Mutations at an antibody interface with Chitinophaga YjbR

A histidine in a surface loop is the most distinctive residue of this site on the YjbR protein from Chitinophaga, and two loops of the starting antibody Fv meet around it. All structures here are computed, and each statement about binding rests on a prediction for the interface, not on a measurement.

Target sequence: MNLDAYTYLQQVRAIALALPGVTEAPCHGTPGFWVHKKLLGRIKEDGETLAIRTQEREKWMEAAPDIFFITDHYQNYPMMLIHLAKVDQKDLAGLFLAAWKERAPKKLQQAYEEPAKKQKKS

Starting Fv, heavy chain (HC) and light chain (LC): VH: DVQLVESGGGLVQPGGSRKLSCSASGFSIRSSSLHWVRQAPEKGLEWVAYIFPADLYIYYADTVKGRFTISRDDPKNTLFLQMTSLRSEDTAMYYCVRLHVTLSDEVSIFWGQGTTLTVSS VL: DIVMTQATSSVPVTPGESVSISCRSSKSLLDHEGDNDLYWFLQRPGQSPQLLIYRASNRASGVPDRFSGSGSGTAFTLTISRLEAEDVGVYYCMQDYDAPWTFGAGTKLELK

The two are predicted to dock like this:
Amino acid sequence: MNLDAYTYLQQVRAIALALPGVTEAPCHGTPGFWVHKKLLGRIKEDGETLAIRTQEREKWMEAAPDIFFITDHYQNYPMMLIHLAKVDQKDLAGLFLAAWKERAPKKLQQAYEEPAKKQKKS
Amino acid sequence: DVQLVESGGGLVQPGGSRKLSCSASGFSIRSSSLHWVRQAPEKGLEWVAYIFPADLYIYYADTVKGRFTISRDDPKNTLFLQMTSLRSEDTAMYYCVRLHVTLSDEVSIFWGQGTTLTVSS
Amino acid sequence: DIVMTQATSSVPVTPGESVSISCRSSKSLLDHEGDNDLYWFLQRPGQSPQLLIYRASNRASGVPDRFSGSGSGTAFTLTISRLEAEDVGVYYCMQDYDAPWTFGAGTKLELK
């Protein structure tokens, strides 16, 4: 029994759907997370592995190769695989934020940034 | 060993109902992507429905939407296809199909033996 | 729906020869991860379909190396070198790029 697939989906939802303009829709029959029709990531068919768009996979794979990896067919594609059972939630949030910053329209990015700057005056 | 055994077919009148079962062994259906695919006599293969782990994504072919319901019973490791408002064009061999993808992106697609549904007056 | 076309419905064959089977899709099958979402199945007489090739060119576990797949985008080929008698049956291509899965009409290989 794989009780954890439901938990992983809910963990990814909590992080990805908190970003402005992000929606959940299938990507090849699996849970996909999109901004303006651009894929940020999807849960693989096993329900336990996330494929995520990143330009910095070498950094992540060097730091924790037992969590962050690729397979041969991703060698020339800007994606990285993540073992959801092992990933730190802050790292997952950072990865989704970076993917979102790459793919999201600038208008959405400005709305995200401006509220955080105003908090410092209190 | 992976096994999928379909049952519940047979002869049904047009407008009737039938529930197909697929008994699985050698893996847990809870964590699997499972499909129903049908093959009419002397016709090709037609995908019918699938269910993703956690039941979040359930999809139906347009030809069966509103009439068929895919479901599963995780304790019994059994997949179901509830069919209503049956038509003659639903006559086919129905297969239960498992899609499995490893971490190295090796794909396995395993088909059961099938069960025949005949919709005829 | 993506239409999968296998133009040839039947091919008479002799053991030992090489044969190629074509499949075309109405839309490019190159997905968001750089894979061509094209699959080949063999259905032997009286049996369920069996996966031969996944994602255009990858041989499924246990499939002999005389089976190979090639092609990309909208045009794909399955090649069987040194065909054996057990290779007769109906060959189907399929896509899982979009729901629903769609299949070609099949190409039957049968002994002369």
């Amino acid at each position: 029994m794989n009780l954890d697939a439901y938990t992983y989906l809910q963990q990814v939802r909590a992080i990805a759907l908190a970003l402005p303009g992000v929606t959940e829709a299938p990507c090849h029959g699996t849970p996909g997370f999109w901004v303006h029709k651009k894929l940020l990531g999807r849960i693989k068919e096993d329900g336990e592995t996330l494929a995520i768009r990143t330009q910095e996979r070498e950094k992540w794979m060097e730091a924790a190769p037992d969590i962050f990896f690729i397979t041969d067919h991703y060698q020339n594609y800007p994606m990285m695989l993540i073992h959801l059972a092992k990933v730190d939630q802050k790292d997952l949030a950072g990865l989704f934020l970076a993917a979102w910053k790459e793919r999201a329209p600038k208008k959405l990015q400005q709305a995200y940034e401006e509220p955080a700057k105003k908090q410092k005056k209190s | 060993d992976v096994q999928l055994v379909e049952s519940g077919g047979g002869l049904v009148q047009p407008g009737g109902s039938r529930k197909l079962s697929c008994s699985a062994s050698g893996f847990s259906i809870r964590s699997s992507s499972l499909h129903w695919v049908r093959q009419a006599p002397e016709k090709g293969l037609e995908w019918v429905a699938y269910i993703f782990p956690a039941d979040l994504y359930i999809y139906y072919a347009d030809t069966v939407k509103g009439r068929f319901t895919i479901s599963r019973d995780d304790p019994k490791n059994t997949l179901f296809l509830q069919m209503t408002s049956l038509r003659s064009e639903d006559t086919a061999m129905y297969y239960c199909v498992r899609l499995h993808v490893t971490l190295s992106d090796e794909v396995s697609i395993f088909w059961g033996q099938g069960t025949t549904l005949t919709v005829s007056s | 729906d993506i239409v999968m076309t296998q133009a040839t419905s039947s091919v008479p064959v002799t053991p030992g020869e090489s044969v190629s089977i074509s499949c075309r899709s109405s839309k490019s099958l190159l997905d968001h991860e750089g894979d061509n979402d094209l699959y080949w199945f063999l259905q032997r007489p009286g049996q369920s379909p069996q996966l031969l090739i996944y994602r255009a060119s990858n041989r499924a576990s246990g499939v002999p190396d005389r089976f190979s797949g090639s092609g990309s985008g909208t045009a794909f080929t399955l090649t069987i070198s040194r065909l054996e008698a057990e290779d007769v049956g109906v060959y189907y291509c399929m896509q899982d790029y979009d729901a629903p899965w769609t299949f070609g009409a099949g190409t039957k290989l049968e002994l002369k």

Numbering is sequential along each chain. Antibody residues carry HC or LC, and unprefixed residues belong to the target. At the start, LC CDR1 and CDR3 flank that histidine, His28. HC CDR2 covers Pro26 to Pro31 and reaches the N-terminal helix, while HC CDR3 lies by Lys44, Thr49 and His73.

The first candidate carries HC A54I, and the modelled interface improves. HC Ala54, in CDR2, rests against Tyr6 of the N-terminal helix. Isoleucine keeps that contact and extends to Leu9, so the gain probably comes from covering more of a nonpolar helix face. This candidate becomes the running best.

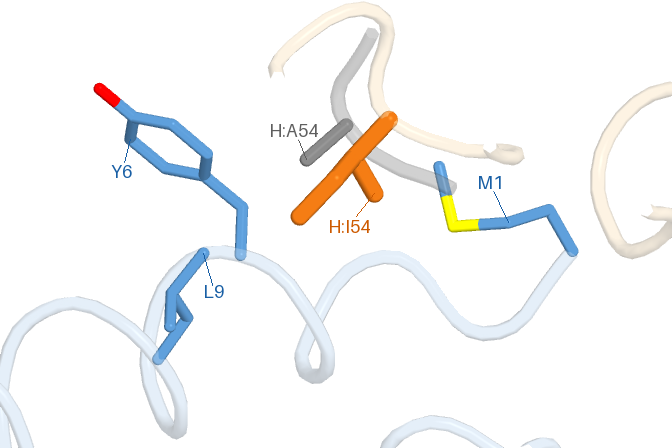
HC A54I beside Met1, Tyr6 and Leu9, with the old side chain in gray, the new one in orange and target residues in blue. These views use one predicted model apiece and draw its polar contacts as dashes; the text goes by what most predictions agree on, which may be fewer bonds.

With HC Y50W, I54T and S104D plus LC E33P, computed binding goes down sharply. No reliable pose emerges, so the new contacts are unknown. Previously, HC Tyr50 lay on Gly29, HC Ile54 covered Tyr6 and Leu9, HC Ser104 grazed Thr71, and LC Glu33 bonded with Arg42 and Tyr74. Tryptophan may crowd the target loop and proline may distort LC CDR1, but neither effect is isolated.

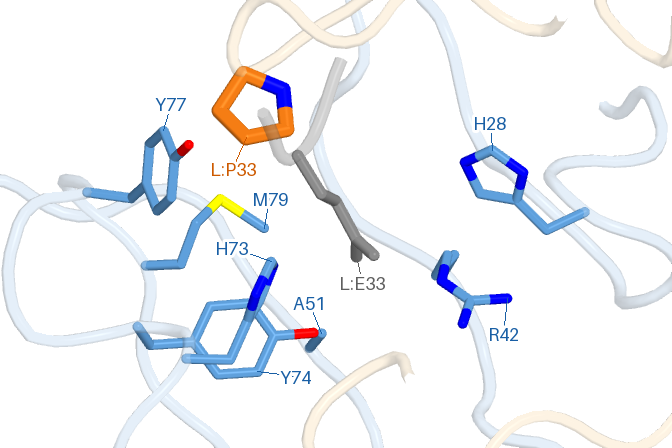
LC E33P with His28, Arg42, His73, Tyr74 and Tyr77.

The combination of HC S31A with LC D31I, E33H and G34K also comes out far behind in the prediction, again without a trustworthy pose. HC Ser31 had no stable contact, and LC Gly34 only brushed Tyr77. Isoleucine cannot reproduce the hydrogen bond from LC Asp31 to His28, and histidine removes the acid paired with Arg42. Remodelling so much of LC CDR1 at once may disturb its shape.

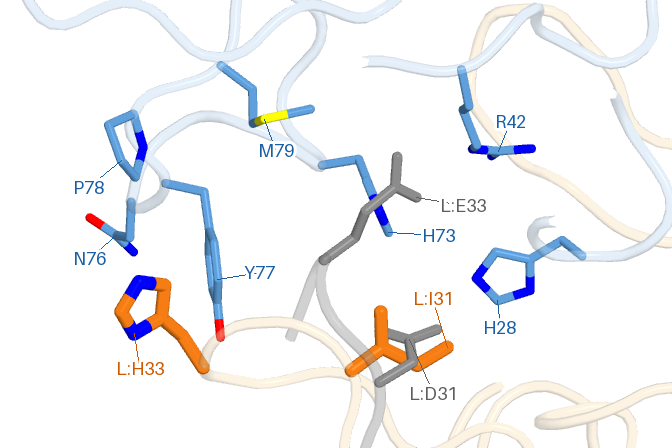
LC E33H and D31I, laid onto the earlier design's pose, near His28, Arg42, His73 and Tyr77.

A candidate with HC S31I, L56F and L103Q and LC D37H is predicted to bind much more weakly. HC Leu56 sat against Tyr6, Leu9 and Arg13, whereas phenylalanine finds no lasting partner. In CDR3, HC Leu103 covered Thr49 and Phe69, but the polar glutamine merely skims Thr71. Losing both leucine contacts plausibly outweighs the closer fit of LC His37 to His28 and the faint contacts of HC Ile31 with Asn2 and Glu45.

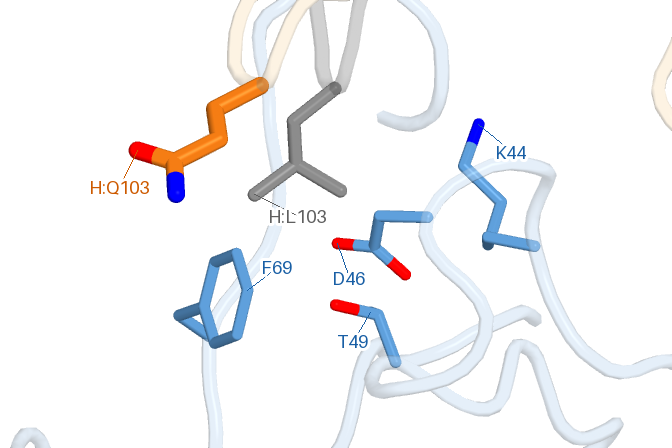
HC L103Q among Lys44, Asp46, Thr49 and Phe69.

When HC Y57R is paired with LC D31Y, the modelled interface deteriorates. HC Tyr57, in CDR2, hydrogen-bonds to Glu24 and lies across Pro26, Thr30 and Pro31. Arginine forms a salt bridge with Glu24, but gives up that packing and brings positive charge near Arg13. LC Tyr31 contacts Cys27 and His28 without the aspartate's hydrogen bond. Either mutation could be responsible, despite a new salt bridge between HC Asp55 and Arg13.

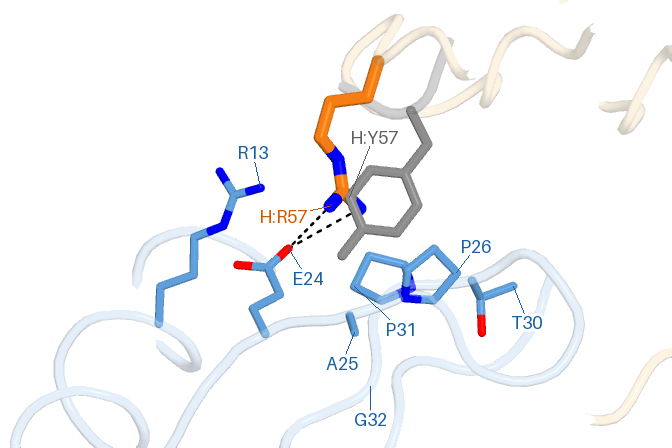
HC Y57R with Arg13, Glu24, Pro26, Thr30 and Pro31.

LC H32F alone leaves computed binding essentially unchanged. Both rings at this CDR1 position lie against Trp34 and Leu39, and the phenylalanine model also shows a backbone hydrogen bond to Tyr77. This nonpolar patch apparently has no need for the histidine's nitrogens. The running best still carries only HC A54I.

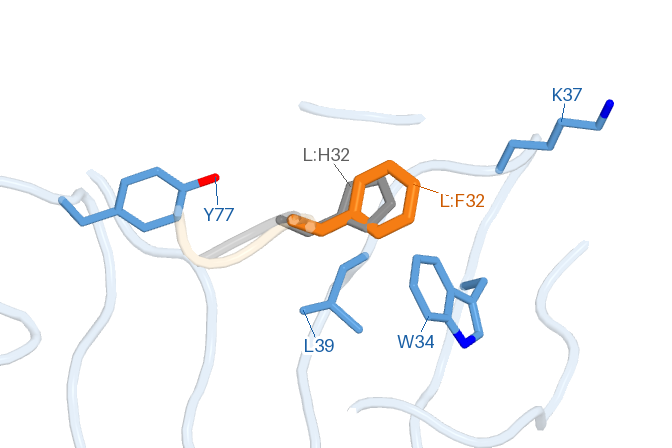
LC H32F beside Trp34, Lys37, Leu39 and Tyr77.

With HC S31N and S33L, both in CDR1, the Fv is predicted to bind more tightly. Neither serine held a steady contact. HC Leu33 now reaches Gly29, and HC Asn31 lightly touches Asn2 and Glu45. Elsewhere, HC Asp55 engages Tyr6 and Arg13, and LC Arg55 meets His73. The longer side chains may fill unused space, although their contributions cannot be separated. Both join the running best.

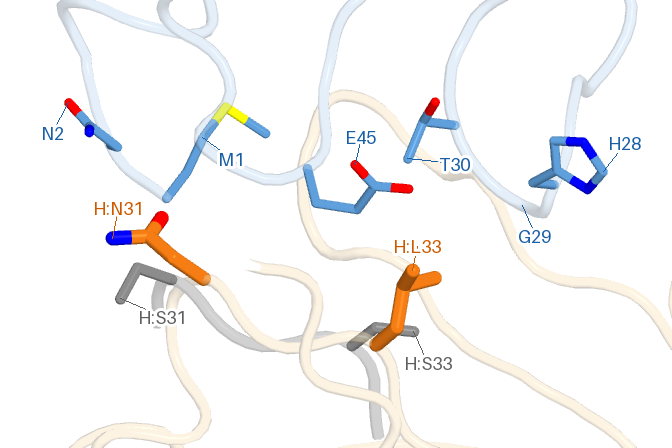
HC S33L and S31N near Asn2, His28, Gly29, Thr30 and Glu45.

Computed binding goes down with HC Y57F and LC G34S. Phenylalanine preserves the packing on Pro26 and Pro31 and adds Thr30, but lacks the hydroxyl that bonded to Glu24. LC Ser34 presses more firmly on Tyr77 than glycine did, though it may restrict the CDR1 backbone. The missing hydrogen bond is one reasonable explanation, unproven because the mutations come together.

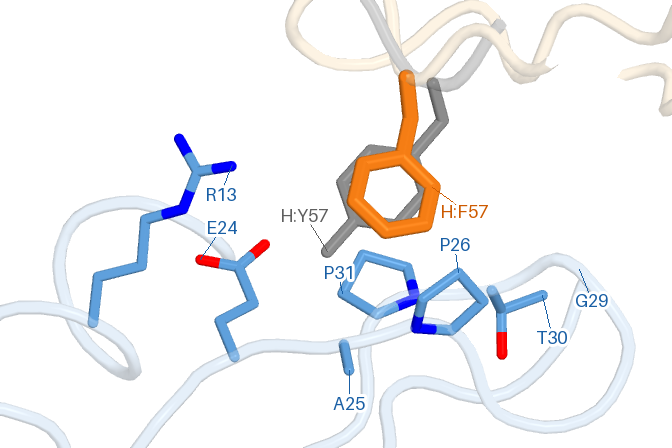
HC Y57F with Glu24, Pro26, Thr30 and Pro31.

LC E33M comes out level in the prediction. The glutamate's salt bridge with Arg42 and hydrogen bond to Tyr74 disappear, while methionine lies against both Tyr74 and Tyr77. HC CDR3 also gains hydrogen bonds to Thr71 and Tyr74. These gains seem to offset the losses, suggesting that the salt bridge is replaceable. The running best is unchanged.

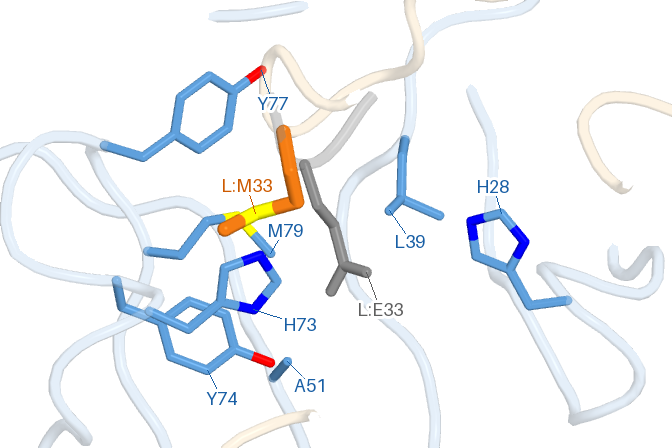
LC E33M among His28, Leu39, His73, Tyr74 and Tyr77.

Combining HC I54G with LC H32F, E33M and D37F puts the candidate ahead in the prediction. LC Phe32 lies on Leu39 and Met79, where histidine met Trp34 and Leu39. LC Met33 trades the Arg42 salt bridge for packing on His73, Tyr74 and Tyr77 and a backbone hydrogen bond to Tyr77. LC Phe37 rests on His28, which the aspartate scarcely reached. HC Gly54 surrenders the isoleucine's packing on Ala5 and Leu9, and HC Asp55 loses Arg13, but HC Arg30 gains hydrogen bonds to Asn2. Since LC H32F and E33M were each neutral alone, the benefit may come from the other two mutations or from the combination. All four are carried forward.

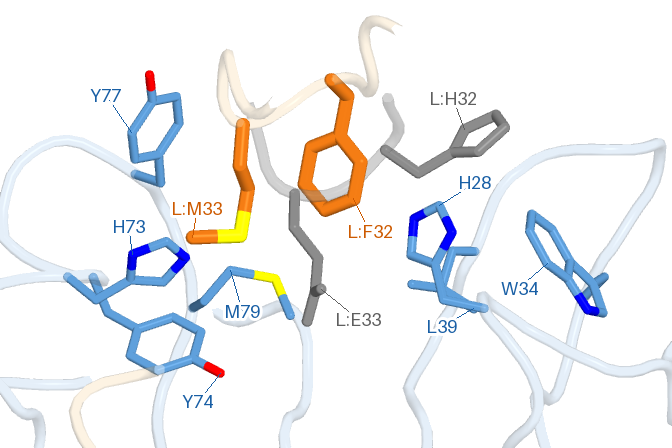
LC E33M and H32F with His28, Trp34, Leu39, His73, Tyr74, Tyr77 and Met79.

HC L33I makes no appreciable difference to the modelled interface. In the running best, leucine only grazes Gly29, Thr30 and Glu45. Isoleucine settles against Glu45, while HC Asp105 loses its hydrogen bond to Tyr74. Either aliphatic shape seems acceptable here, and leucine stays.

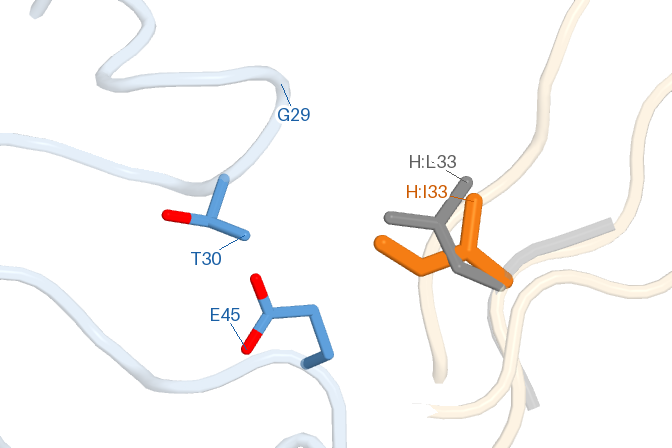
HC L33I beside Gly29, Thr30 and Glu45.

With HC F52W and L103Q, the modelled interface deteriorates severely. HC Phe52, in CDR2, fits among Thr30, Pro31, Ile43, Lys44, Glu45 and Gly47, and the larger tryptophan loses Lys44 and Glu45. HC Gln103 touches His83, abandoning the leucine's packing on Thr49 and Phe69 and its backbone bond to Thr71. HC Arg30 also releases Asn2. Both candidates containing HC L103Q fare badly, consistent with a need for a nonpolar side chain, though it never appears alone.

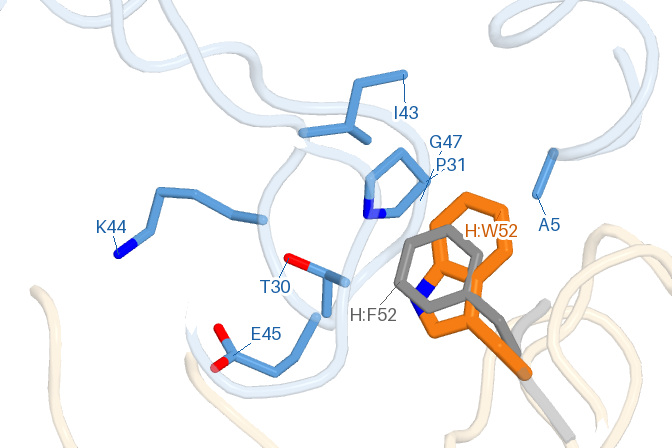
HC F52W among Thr30, Pro31, Ile43, Lys44, Glu45 and Gly47.

The pair HC T102S and LC F37Y is predicted to bind about as tightly as the running best, and is not kept. Threonine and serine alike make only glancing contact with Lys44. Tyrosine rests on His28 as phenylalanine did, and LC Asp96 gains a backbone hydrogen bond to that histidine. The added hydroxyl appears tolerated, without evident benefit.

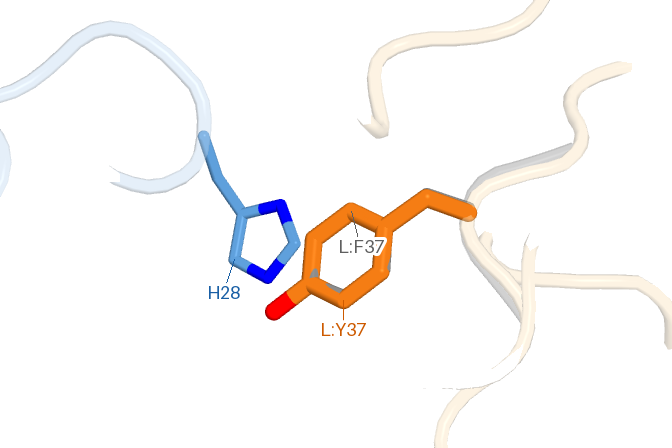
LC F37Y beside His28.

Computed binding holds steady with LC Y97F, in CDR3. Both residues lie against His28 and hydrogen-bond to it through the backbone. Neither interaction uses the hydroxyl, which probably explains why its removal matters so little. Tyrosine is retained.

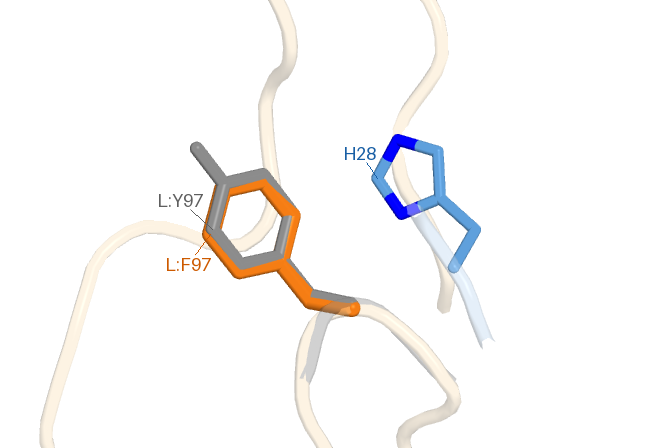
LC Y97F beside His28.

A candidate carrying HC L33Y and D55S with LC F32E and D35S falls far behind in the prediction. HC Tyr33 improves on the leucine's light contacts, packing on Gly29, Thr30 and Glu45 and bonding to the Gly29 backbone. HC Ser55 loses a marginal contact with Met1. LC Glu32 leaves Leu39 and Met79 for salt bridges with Arg53 and Arg103, LC Ser35 lacks the aspartate's hydrogen bond to His73, and HC Arg30 lets go of Asn2. The new polar contacts apparently cannot repay these losses.

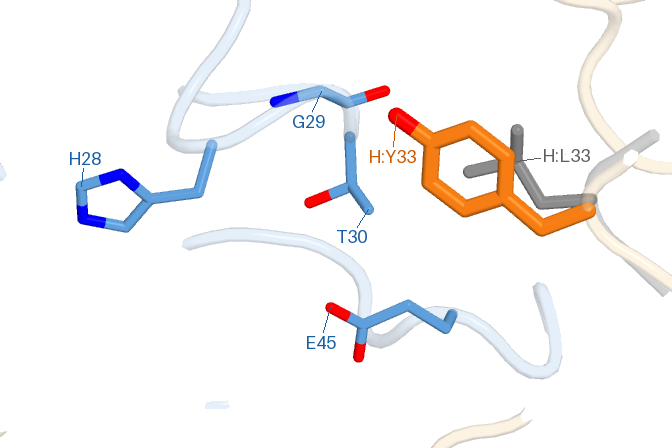
HC L33Y with His28, Gly29, Thr30 and Glu45.

With HC Y50F and LC D35Q, the Fv is predicted to bind more weakly. HC Phe50 still lies on Gly29 but cannot hydrogen-bond to its backbone. LC Gln35 touches His73 without the aspartate's hydrogen bond. HC Asp105 also ends up near the like-charged Glu45. Packing alone seems a poor substitute for these bonds, although their separate weights are unknown.

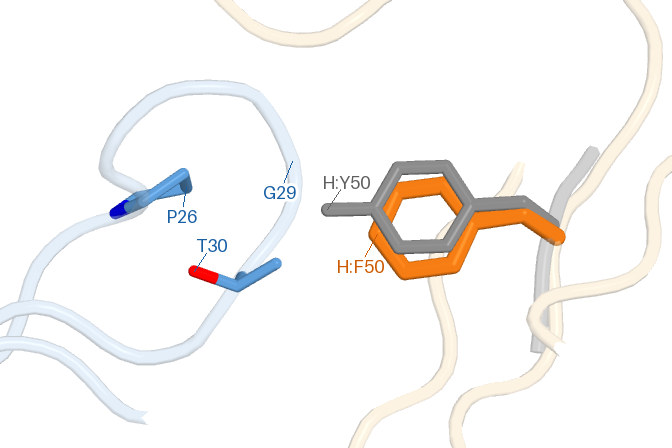
HC Y50F beside Pro26, Gly29 and Thr30.

The best design overall carries HC S31N, S33L and A54G with LC H32F, E33M and D37F. It comes out far ahead of the start in the prediction, and its interface is modelled with confidence.

Final Fv: VH: DVQLVESGGGLVQPGGSRKLSCSASGFSIRNSLLHWVRQAPEKGLEWVAYIFPGDLYIYYADTVKGRFTISRDDPKNTLFLQMTSLRSEDTAMYYCVRLHVTLSDEVSIFWGQGTTLTVSS VL: DIVMTQATSSVPVTPGESVSISCRSSKSLLDFMGDNFLYWFLQRPGQSPQLLIYRASNRASGVPDRFSGSGSGTAFTLTISRLEAEDVGVYYCMQDYDAPWTFGAGTKLELK

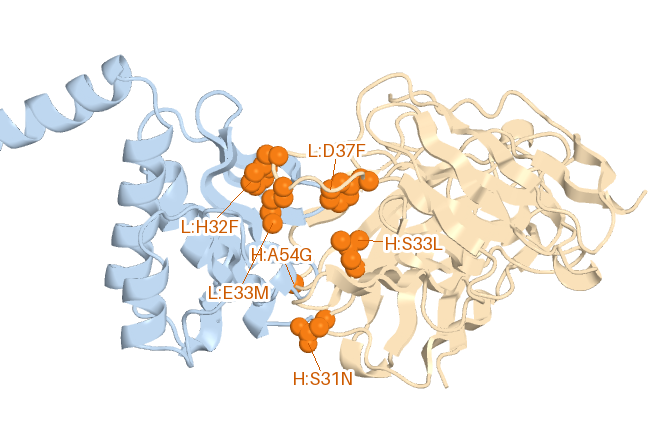
The whole final complex, with the target in pale blue, the Fv in pale orange and side chains that differ from the start as orange spheres.

The predictions favor aromatic rings around the target's His28 loop. LC positions 37 and 97 accept phenylalanine or tyrosine against His28, with LC Asp31 supplying a hydrogen bond. The preferred models keep HC Tyr50 bonded to Gly29, HC Tyr57 across Pro26 and Pro31 near Glu24, and HC Phe52 between Pro31 and Ile43.

Around this core, they favor leucine at HC 56 against the N-terminal helix and at HC 103 against Thr49 and Phe69, a ring at LC 32 on Leu39, and methionine or glutamate at LC 33 by Tyr74. Polar anchors join LC Asp35 to His73, HC Asp105 to Lys44 and HC Arg30 to Asn2. HC 54 depends on context, since isoleucine helps alone but glycine belongs to the best combination.

On evidence drawn from combined mutations, the predictions disfavor larger rings at HC 50 and 52, bulkier or polar replacements for the two leucines, and removal of the hydroxyls at HC 50 and 57. They also argue against trading a well-seated ring at HC 57 or LC 32 for a charged side chain, even one that forms a salt bridge.